# Mutating a minibinder against a bacterial nucleotidyltransferase domain

The target was a bacterial polymerase beta nucleotidyltransferase domain-containing protein.

Target sequence: MYRLEDMLFLYGSQARDEARPDSDWDILILLDKLKIEVEDYDNVSYPLVELGWSLNECVSPVLYTLKDWMRYHFSPFVHNVKDEGIRLL

Starting binder sequence: SLKKKIKIAKFILKLLKKLGPVWSKLSKKDRKELVSIIRDTIQELQKQGKNLSPKEIANEIFESKSYQKFREKMKNEFKDEFKEVDKKRKQ

This is the structural model for those sequences.
């Protein structure tokens, strides 16, 4: 029906009601591309980590391609994000 | 575009930080609802084609009917937390 888009999810303790004051902000970024490239870390991960530093928070980005997300649907990680994740975009 | 989405994601995280007094006490369900209010409001503003500053977008979110309904639902349990958020917003 429509084409897949890049998506961002909050997961981990901040997506659950278990967060402590010093809990990480765990962010999953799903990229609609065939593989993760070095530029993606510069353009996606670092800006989020730098934001964390400016807010005195720990932001922990993880990058997946949509292909790998679908391929590894059986993994505990993917299962947990599907169960608890909060879509940011 | 991906650059635009990252910029919006950063804005959302900044807003959740400002909402910290409320956010830290919200259940999983209510955190999901709050994020959806923020995201949906931003997406609606983008559809309208308005060029709003980050501060104007935040005001639209906090003054939205969906945010006010959310805040009313939280009522007495979060009264002090919302007061703290309001103080931080007004600078």
């Amino acid at each position: 029906m429509y084409r897949l888009e890049d998506m961002l999810f909050l997961y981990g303790s901040q997506a659950r009601d278990e967060a402590r004051p010093d809990s990480d902000w765990d962010i999953l970024i799903l990229l609609d591309k065939l593989k993760i490239e070095v530029e993606d870390y510069d353009n996606v991960s670092y800006p989020l980590v730098e934001l964390g530093w400016s807010l005195n928070e720990c932001v922990s980005p993880v990058l997946y391609t949509l292909k790998d997300w679908m391929r590894y649907h059986f993994s505990p990680f993917v299962h947990n994000v599907k169960d608890e994740g909060i879509r940011l975009l | 575009s991906l650059k635009k989405k990252i910029k919006i994601a950063k804005f959302i995280l900044k807003l959740l930080k400002k909402l910290g007094p409320v956010w830290s006490k919200l259940s999983k369900k209510d955190r999901k609802e709050l994020v959806s209010i923020i995201r949906d409001t931003i997406q609606e503003l983008q559809k309208q084609g308005k060029n709003l500053s980050p501060k104007e977008i935040a005001n639209e979110i906090f003054e939205s009917k969906s945010y006010q309904k959310f805040r009313e639902k939280m009522k007495n349990e979060f009264k002090d937390e919302f007061k703290e958020v309001d103080k931080k917003r007004k600078q």

Nothing was measured experimentally; all structures and binding effects were computational predictions.

## Round 1

The binder received histidine in place of Lys5 and asparagine in place of Arg31. Lys5, in helix 1, had formed a salt bridge with target Glu5 and touched Asp6 and Leu89. Arg31, in helix 2, had hydrogen-bonded to the target backbone at Gln14 and Arg16.

The predicted verdict for binding was severe impairment, and the starting design remained the running best. No reliable pose emerged, perhaps because both replacements sacrificed reach and positive charge.

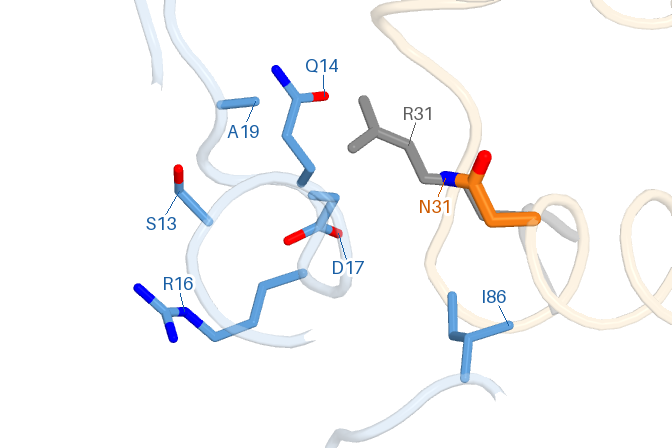
Asparagine in place of Arg31, overlaid on the earlier pose near target Gln14 and Arg16, with the old side chain gray, the new orange and target residues blue. These views use one predicted model apiece and draw its polar contacts as dashes; the discussion ignores those that don't recur across predictions.

## Round 2

The mutations were arginine in place of Ser24, a helix 1 residue without steady target contact, and lysine in place of the backbone-binding Arg31.

This variant was expected to bind more strongly and became the running best. Arg24 lay against the target's Ala19, Arg20 and Pro21 loop, while Lys31 kept both backbone hydrogen bonds and added contact with target Ile86. Either gain could have helped.

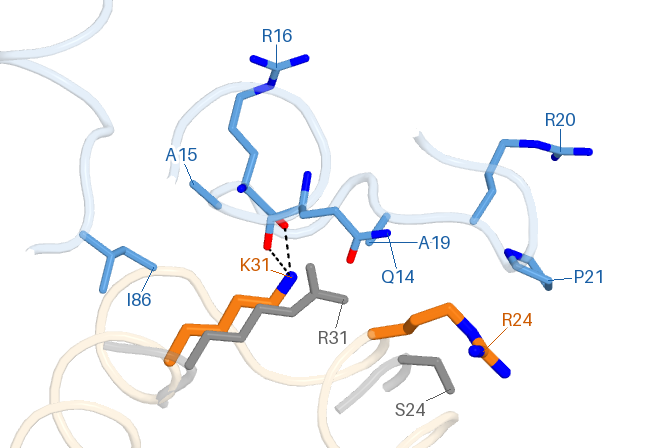
Arginine in place of Ser24 and lysine in place of Arg31, with target Gln14, Arg16, Pro21 and Ile86.

## Round 3

Histidine in place of Lys5, the partner of target Glu5, was paired with glutamate in place of Lys17. This helix 1 lysine had formed a salt bridge with target Glu57 and hydrogen-bonded to the Leu55 backbone.

As modeled, the pair appeared to impair binding and was dropped. Both salt bridges and both lysines' backbone hydrogen bonds vanished, and Glu17 sat near target Glu57, where like charges probably repelled.

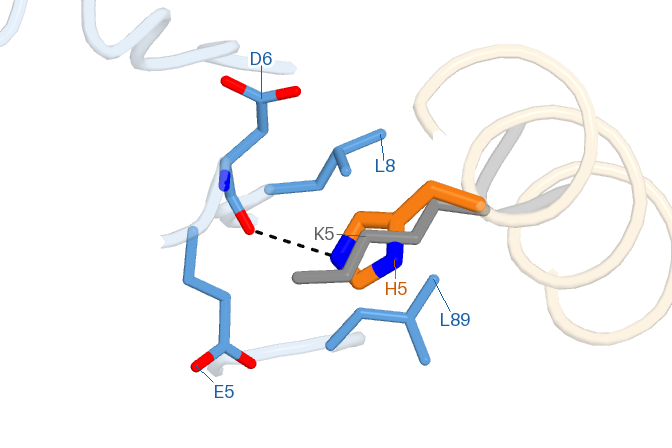
Histidine in place of Lys5, with target Glu5, Asp6 and Leu89.

## Round 4

The binder took leucine in place of Phe11, in helix 1, and tyrosine in place of Phe78, in a loop. Neither phenylalanine had steadily touched the target.

The computed verdict was essentially no change, so the running best stood. The replacements also stayed clear of the target, which plausibly explained the tolerance.

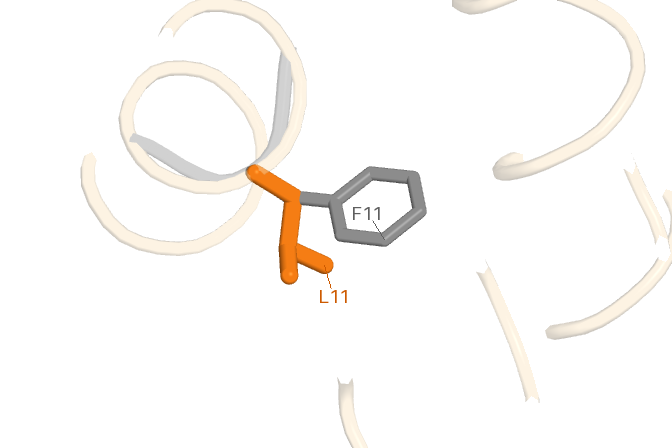
Leucine in place of Phe11, with no target residue close enough to draw.

## Round 5

Isoleucine in place of Leu13 accompanied glutamate in place of Lys31. Leu13, in helix 1, had nestled among target Trp25, Ile27, Leu51 and Leu88; Lys31 had bonded to the target backbone.

Binding was expected to be far weaker than the running best's, and the variant, lacking a dependable pose, was discarded. Glutamate cannot donate hydrogen bonds to backbone carbonyls, and isoleucine's branching may have suited the hydrophobic patch poorly.

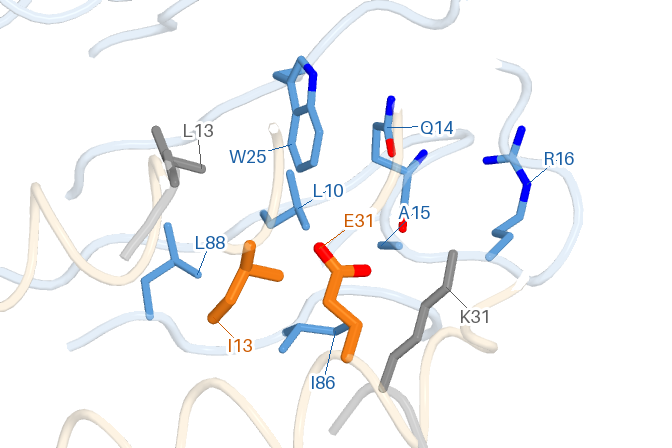
Isoleucine in place of Leu13 and glutamate in place of Lys31, overlaid on the earlier pose near target Gln14, Arg16 and Trp25.

## Round 6

Next came methionine in place of Arg24, which had rested on the target loop around Arg20, and tryptophan in place of Lys31, the partner of target Gln14, Arg16 and Ile86.

The modeled pair appeared to impair binding severely and was rejected. The complex could not be confidently placed. A rigid indole probably could not mimic lysine's slender reach, although Met24 may also have contributed.

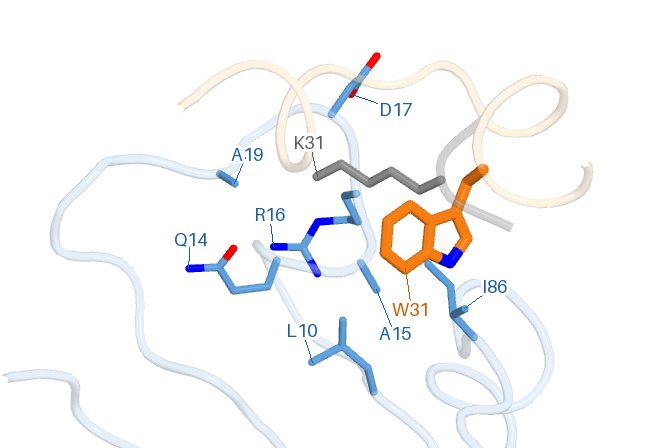
Tryptophan in place of Lys31, overlaid on the earlier pose near target Gln14, Arg16 and Ile86.

## Round 7

Helix 1 received glycine in place of Lys14 and asparagine in place of Trp23. Lys14 had leaned on target Leu51 and Leu55. Trp23 had touched target Leu10, Trp25 and Ile86 and hydrogen-bonded to Gln14.

The predicted verdict was a large impairment, and neither mutation was kept. No trustworthy pose remained. Both mutations removed nonpolar surface, and glycine may also have loosened the helix.

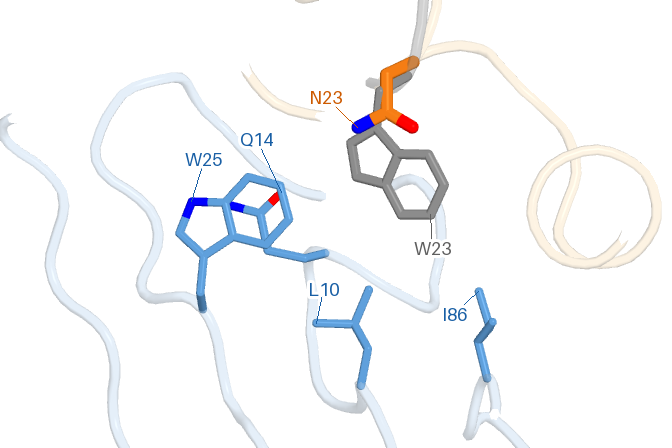
Asparagine in place of Trp23, with target Leu10, Gln14, Trp25 and Ile86.

## Round 8

Helix 4 took proline in place of Lys65 and histidine in place of Met74, neither of which had steadily contacted the target.

Binding was expected to be stronger, and this variant became the running best. The new residues made no steady target contacts either. Elsewhere, the binder's Lys28 backbone gained a hydrogen bond to target Asp17 and Leu13 lost target Leu88, but these shifts did not clearly explain the improvement.

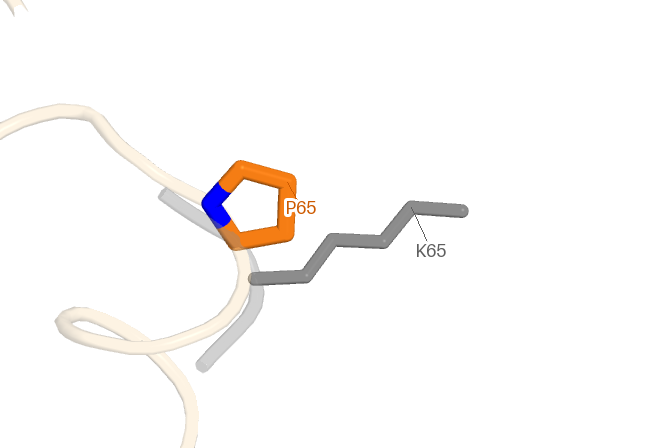
Proline in place of Lys65, with no target residue within drawing range.

## Round 9

The mutations were arginine in place of Lys5, which had paired with target Glu5, and leucine in place of Lys10, which had lain against target Pro47 and Leu51 from helix 1.

In the model they appeared to weaken binding, and they were dropped. Arg5 preserved the salt bridge and Leu10 added target Leu48, but binder Lys14 and Lys17 each lost an interaction with target Leu55. Extra hydrophobic contact may have come at the neighbors' expense.

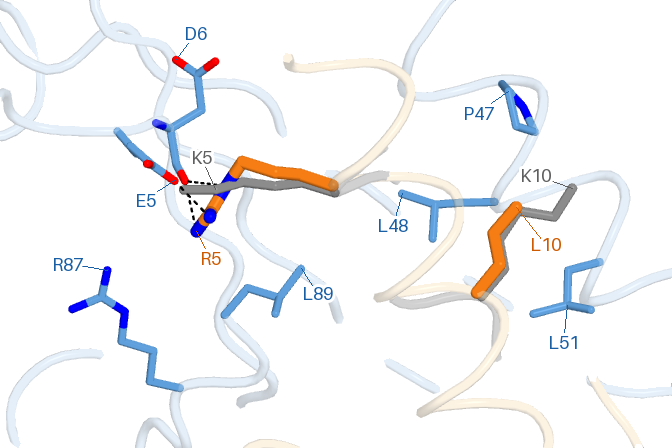
Arginine in place of Lys5 and leucine in place of Lys10, with target Glu5, Leu48 and Leu51.

## Round 10

Helix 2 received methionine in place of Lys28 and arginine in place of Lys31. Lys28 had touched target Asp17, Asp83 and Glu84; Lys31 had touched Gln14, Arg16 and Ile86.

The computed verdict was impairment, leaving the running best unchanged. Met28 touched target Arg16 and Glu84 but made no hydrogen bonds. Arg31 added one to the target Ser13 backbone but lost Ile86, and binder Arg24 lost target Ala19 and Arg20. Arginine's broader tip possibly unsettled this region.

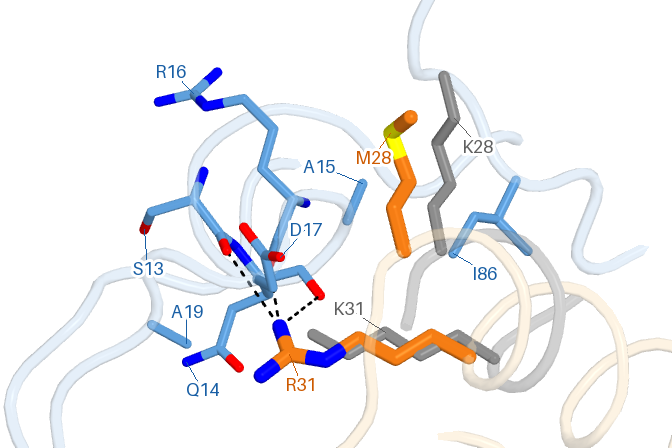
Methionine in place of Lys28 and arginine in place of Lys31, with target Ser13, Gln14, Arg16 and Ile86.

## Round 11

Arginine in place of Lys17, the partner of target Leu55 and Glu57, came with leucine in place of Val35, which had touched target Ile86 and Leu88 from helix 2.

Binding was expected to be on par with the running best's, and the pair was not adopted. Both replacements reproduced the old contacts, suggesting that conserving charge at 17 and hydrophobicity at 35 sufficed.

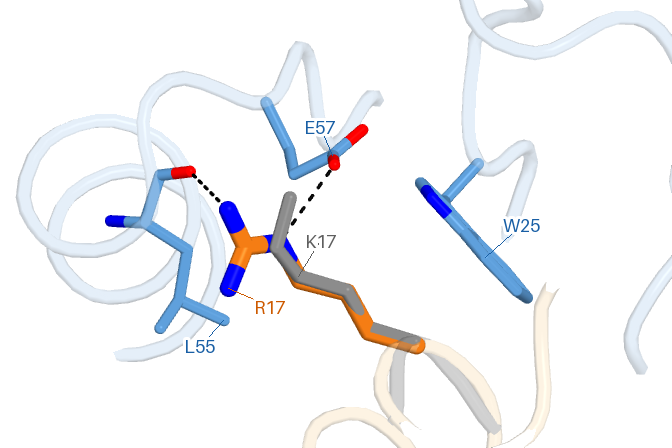
Arginine in place of Lys17, with target Leu55 and Glu57.

## Round 12

The binder took glycine in place of Ala9, which had grazed target Leu8 and Leu89, and glycine in place of Lys28, which had contacted target Asp17, Asp83 and Glu84.

The modeled mutations appeared to leave binding unaffected and were not retained. Gly9 still brushed the same leucines, and Gly28 kept only its backbone bond to target Asp17. The Lys28 side chain therefore seemed dispensable.

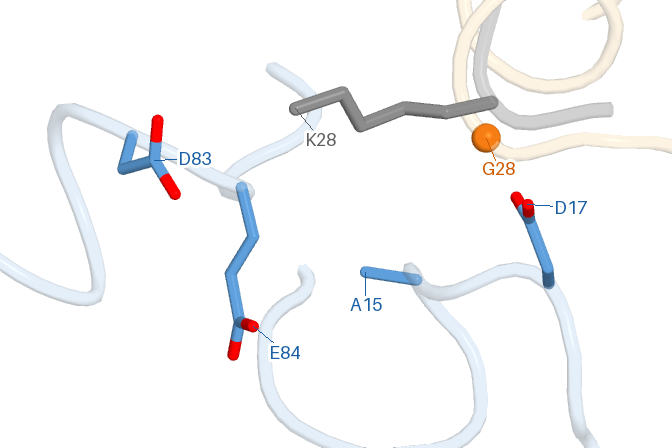
Glycine in place of Lys28, with target Asp17, Asp83 and Glu84.

## Round 13

Helix 1 received arginine in place of Ile12, which had covered target Leu88 and Leu89, and glutamate in place of Lys14, which had rested on target Leu51 and Leu55.

The predicted verdict was severe impairment, and both were discarded. Arg12 traded hydrophobic packing for a hydrogen bond to the target Leu88 backbone, probably a poor exchange. Glu14 kept its contacts, but its charge may have suited this acidic target badly.

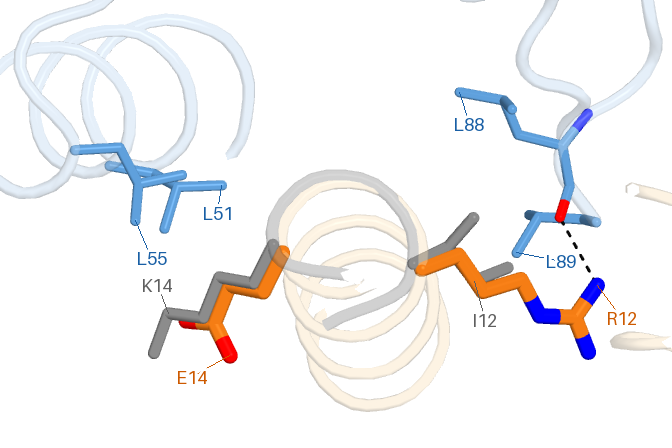
Arginine in place of Ile12 and glutamate in place of Lys14, with target Leu51, Leu55, Leu88 and Leu89.

## Round 14

Leucine in place of Phe11 returned, now with methionine in place of Leu15. Neither original helix 1 residue had held a steady target contact.

This variant was expected to bind more strongly and became the running best. Neither replacement engaged the target. Binder Arg39 gained a hydrogen bond to the target Leu88 backbone, but two other contacts disappeared, leaving the cause unclear. Round 4's neutral result hinted at Met15, although the backgrounds differed.

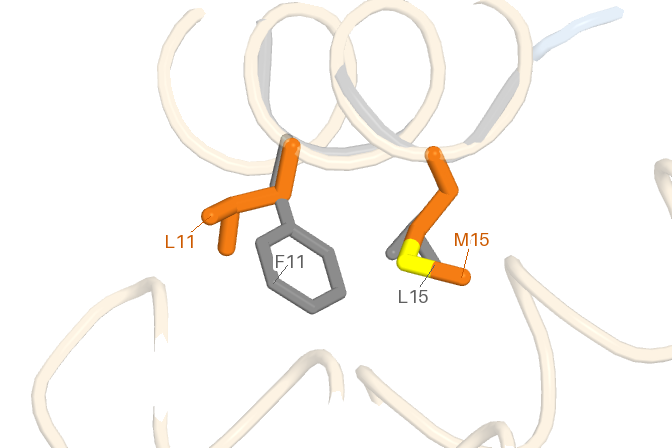
Leucine in place of Phe11 and methionine in place of Leu15, with no target residue near enough to draw.

## Round 15

Threonine in place of Arg24, which had spanned target Ala19 to Pro21, accompanied methionine in place of Gln43, a helix 2 residue grazing target Leu89.

As modeled, the pair appeared to make little difference to binding and was not kept. Thr24 touched only target Ala19, and Met43 had no steady partner. Arginine's wider loop contact thus seemed optional.

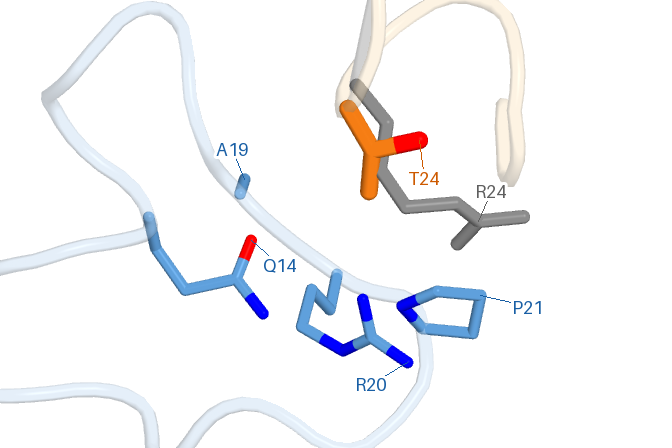
Threonine in place of Arg24, with target Ala19, Arg20 and Pro21.

## Round 16

The mutations were phenylalanine in place of Leu16, which had touched target Trp25 from helix 1, and aspartate in place of Asn76, a helix 4 residue without steady contacts.

The computed verdict was no real change, so the running best stood. Asp76 stayed off the interface. Phe16 added target Leu88, but binder Leu13 lost target Trp25 and Ile27, so gain and loss may have canceled.

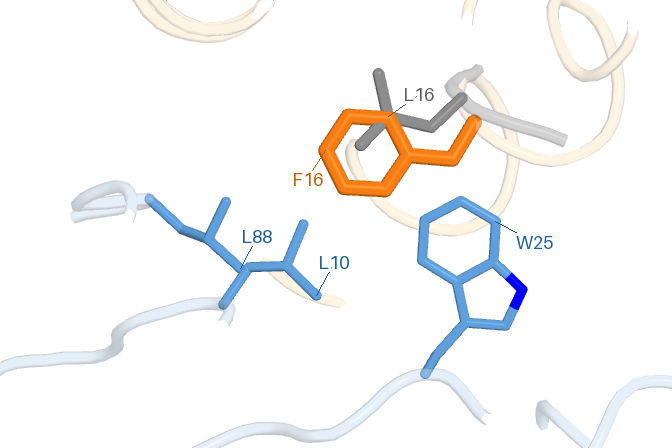
Phenylalanine in place of Leu16, with target Leu10, Trp25 and Leu88.

## Round 17

The binder received phenylalanine in place of Lys10, which had touched target Leu51, and threonine in place of Leu13, which had contacted target Trp25, Ile27 and Leu51.

Binding was expected to be much weaker, and the variant was rejected. Phe10 added target Leu55, but Thr13 retained only Trp25, and binder Lys14 lost target Leu51. Small, polar threonine probably left the hydrophobic patch underfilled, though Phe10 could have shared responsibility.

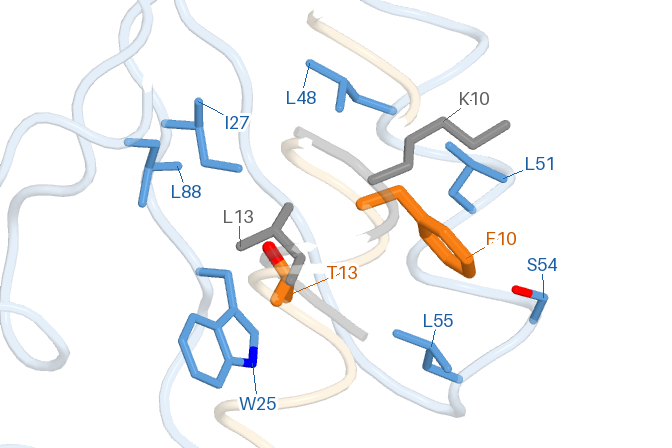
Phenylalanine in place of Lys10 and threonine in place of Leu13, with target Trp25, Ile27, Leu51 and Leu55.

## Round 18

Tyrosine in place of Leu16, a neighbor of target Trp25, came with valine in place of Arg39. From helix 2, Arg39 had hydrogen-bonded to the target backbone at Arg87 and Leu88 and touched Leu89.

The modeled pair appeared to impair binding greatly, gave no credible pose and was dropped. Valine's side chain cannot hydrogen-bond, and phenylalanine had been tolerated at 16, so suspicion fell on Val39, though tyrosine's hydroxyl might also have interfered.

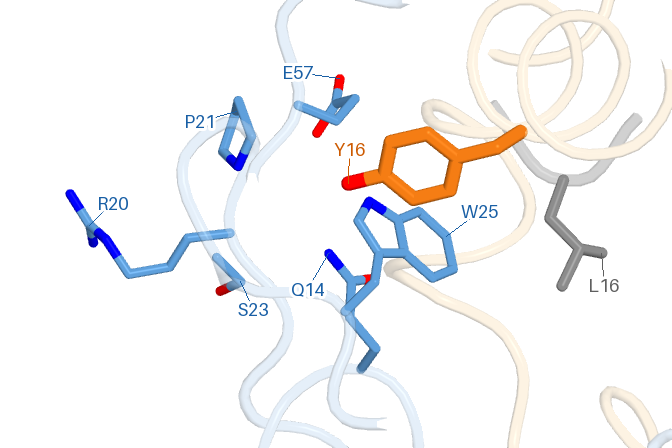
Tyrosine in place of Leu16, overlaid on the earlier pose near target Pro21 and Trp25.

## Round 19

The binder took valine in place of Ile8, which had touched target Leu89 from helix 1, and leucine in place of Lys28, which had contacted target Asp83 and Glu84.

The predicted verdict was little change, and neither was adopted. Val8 kept its contact, while Leu28 lost the hydrogen bond to target Asp83 and packed against Glu84 and Ile86. Position 28 again seemed permissive.

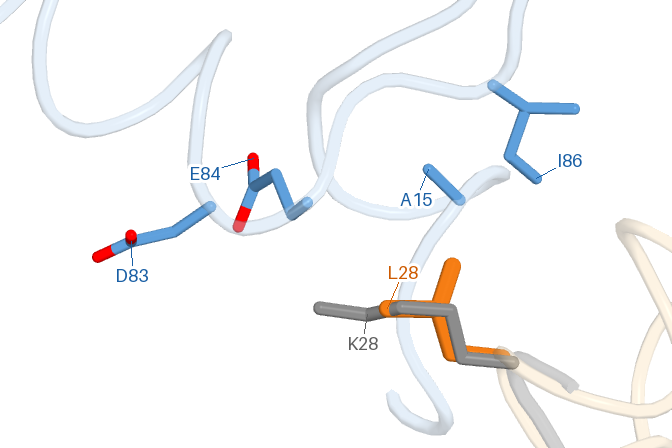
Leucine in place of Lys28, with target Asp83, Glu84 and Ile86.

## What the predictions favored

The overall best came from round 14 and carried Leu11, Met15, Arg24, Lys31, Pro65 and His74. It had a confidently modeled interface and was predicted to bind far better than the starting design.

Final binder sequence: SLKKKIKIAKLILKMLKKLGPVWRKLSKKDKKELVSIIRDTIQELQKQGKNLSPKEIANEIFESPSYQKFREKHKNEFKDEFKEVDKKRKQ

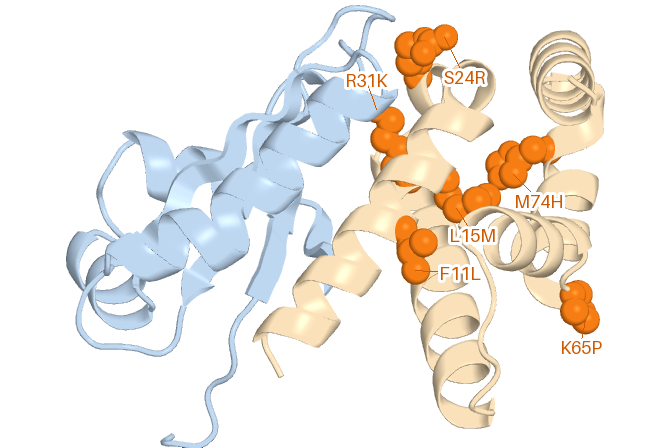
The final complex, with the target pale blue, the binder pale orange and side chains differing from the start as orange spheres.

Because mutations came in pairs, individual preferences remained inferences. The predictions favored a hydrophobic face on binder helix 1: Ile12 against target Leu88, Leu13 against Trp25, Ile27 and Leu51, leucine or phenylalanine at 16 against Trp25, and Trp23 against Leu10 and Trp25, with hydrogen bonds to Gln14. On helix 2, valine or leucine at 35 suited target Ile86 and Leu88.

Around this core they favored long, positive side chains: Lys5 for target Glu5, lysine or arginine at 17 for Glu57, and Lys10 and Lys14 along Leu51. Binder Lys31 and Arg39 supplied hydrogen bonds to the target backbone at Gln14 and Arg16, and at Arg87 and Leu88, respectively. Binder positions 24 and 28 tolerated some very different side chains.

The predictions argued against acidic residues at binder positions 14, 17 and 31, polar replacements at 12, 13 and 23, and short side chains at 31 and 39. Added hydrophobic contact brought no predicted benefit where neighboring residues lost theirs.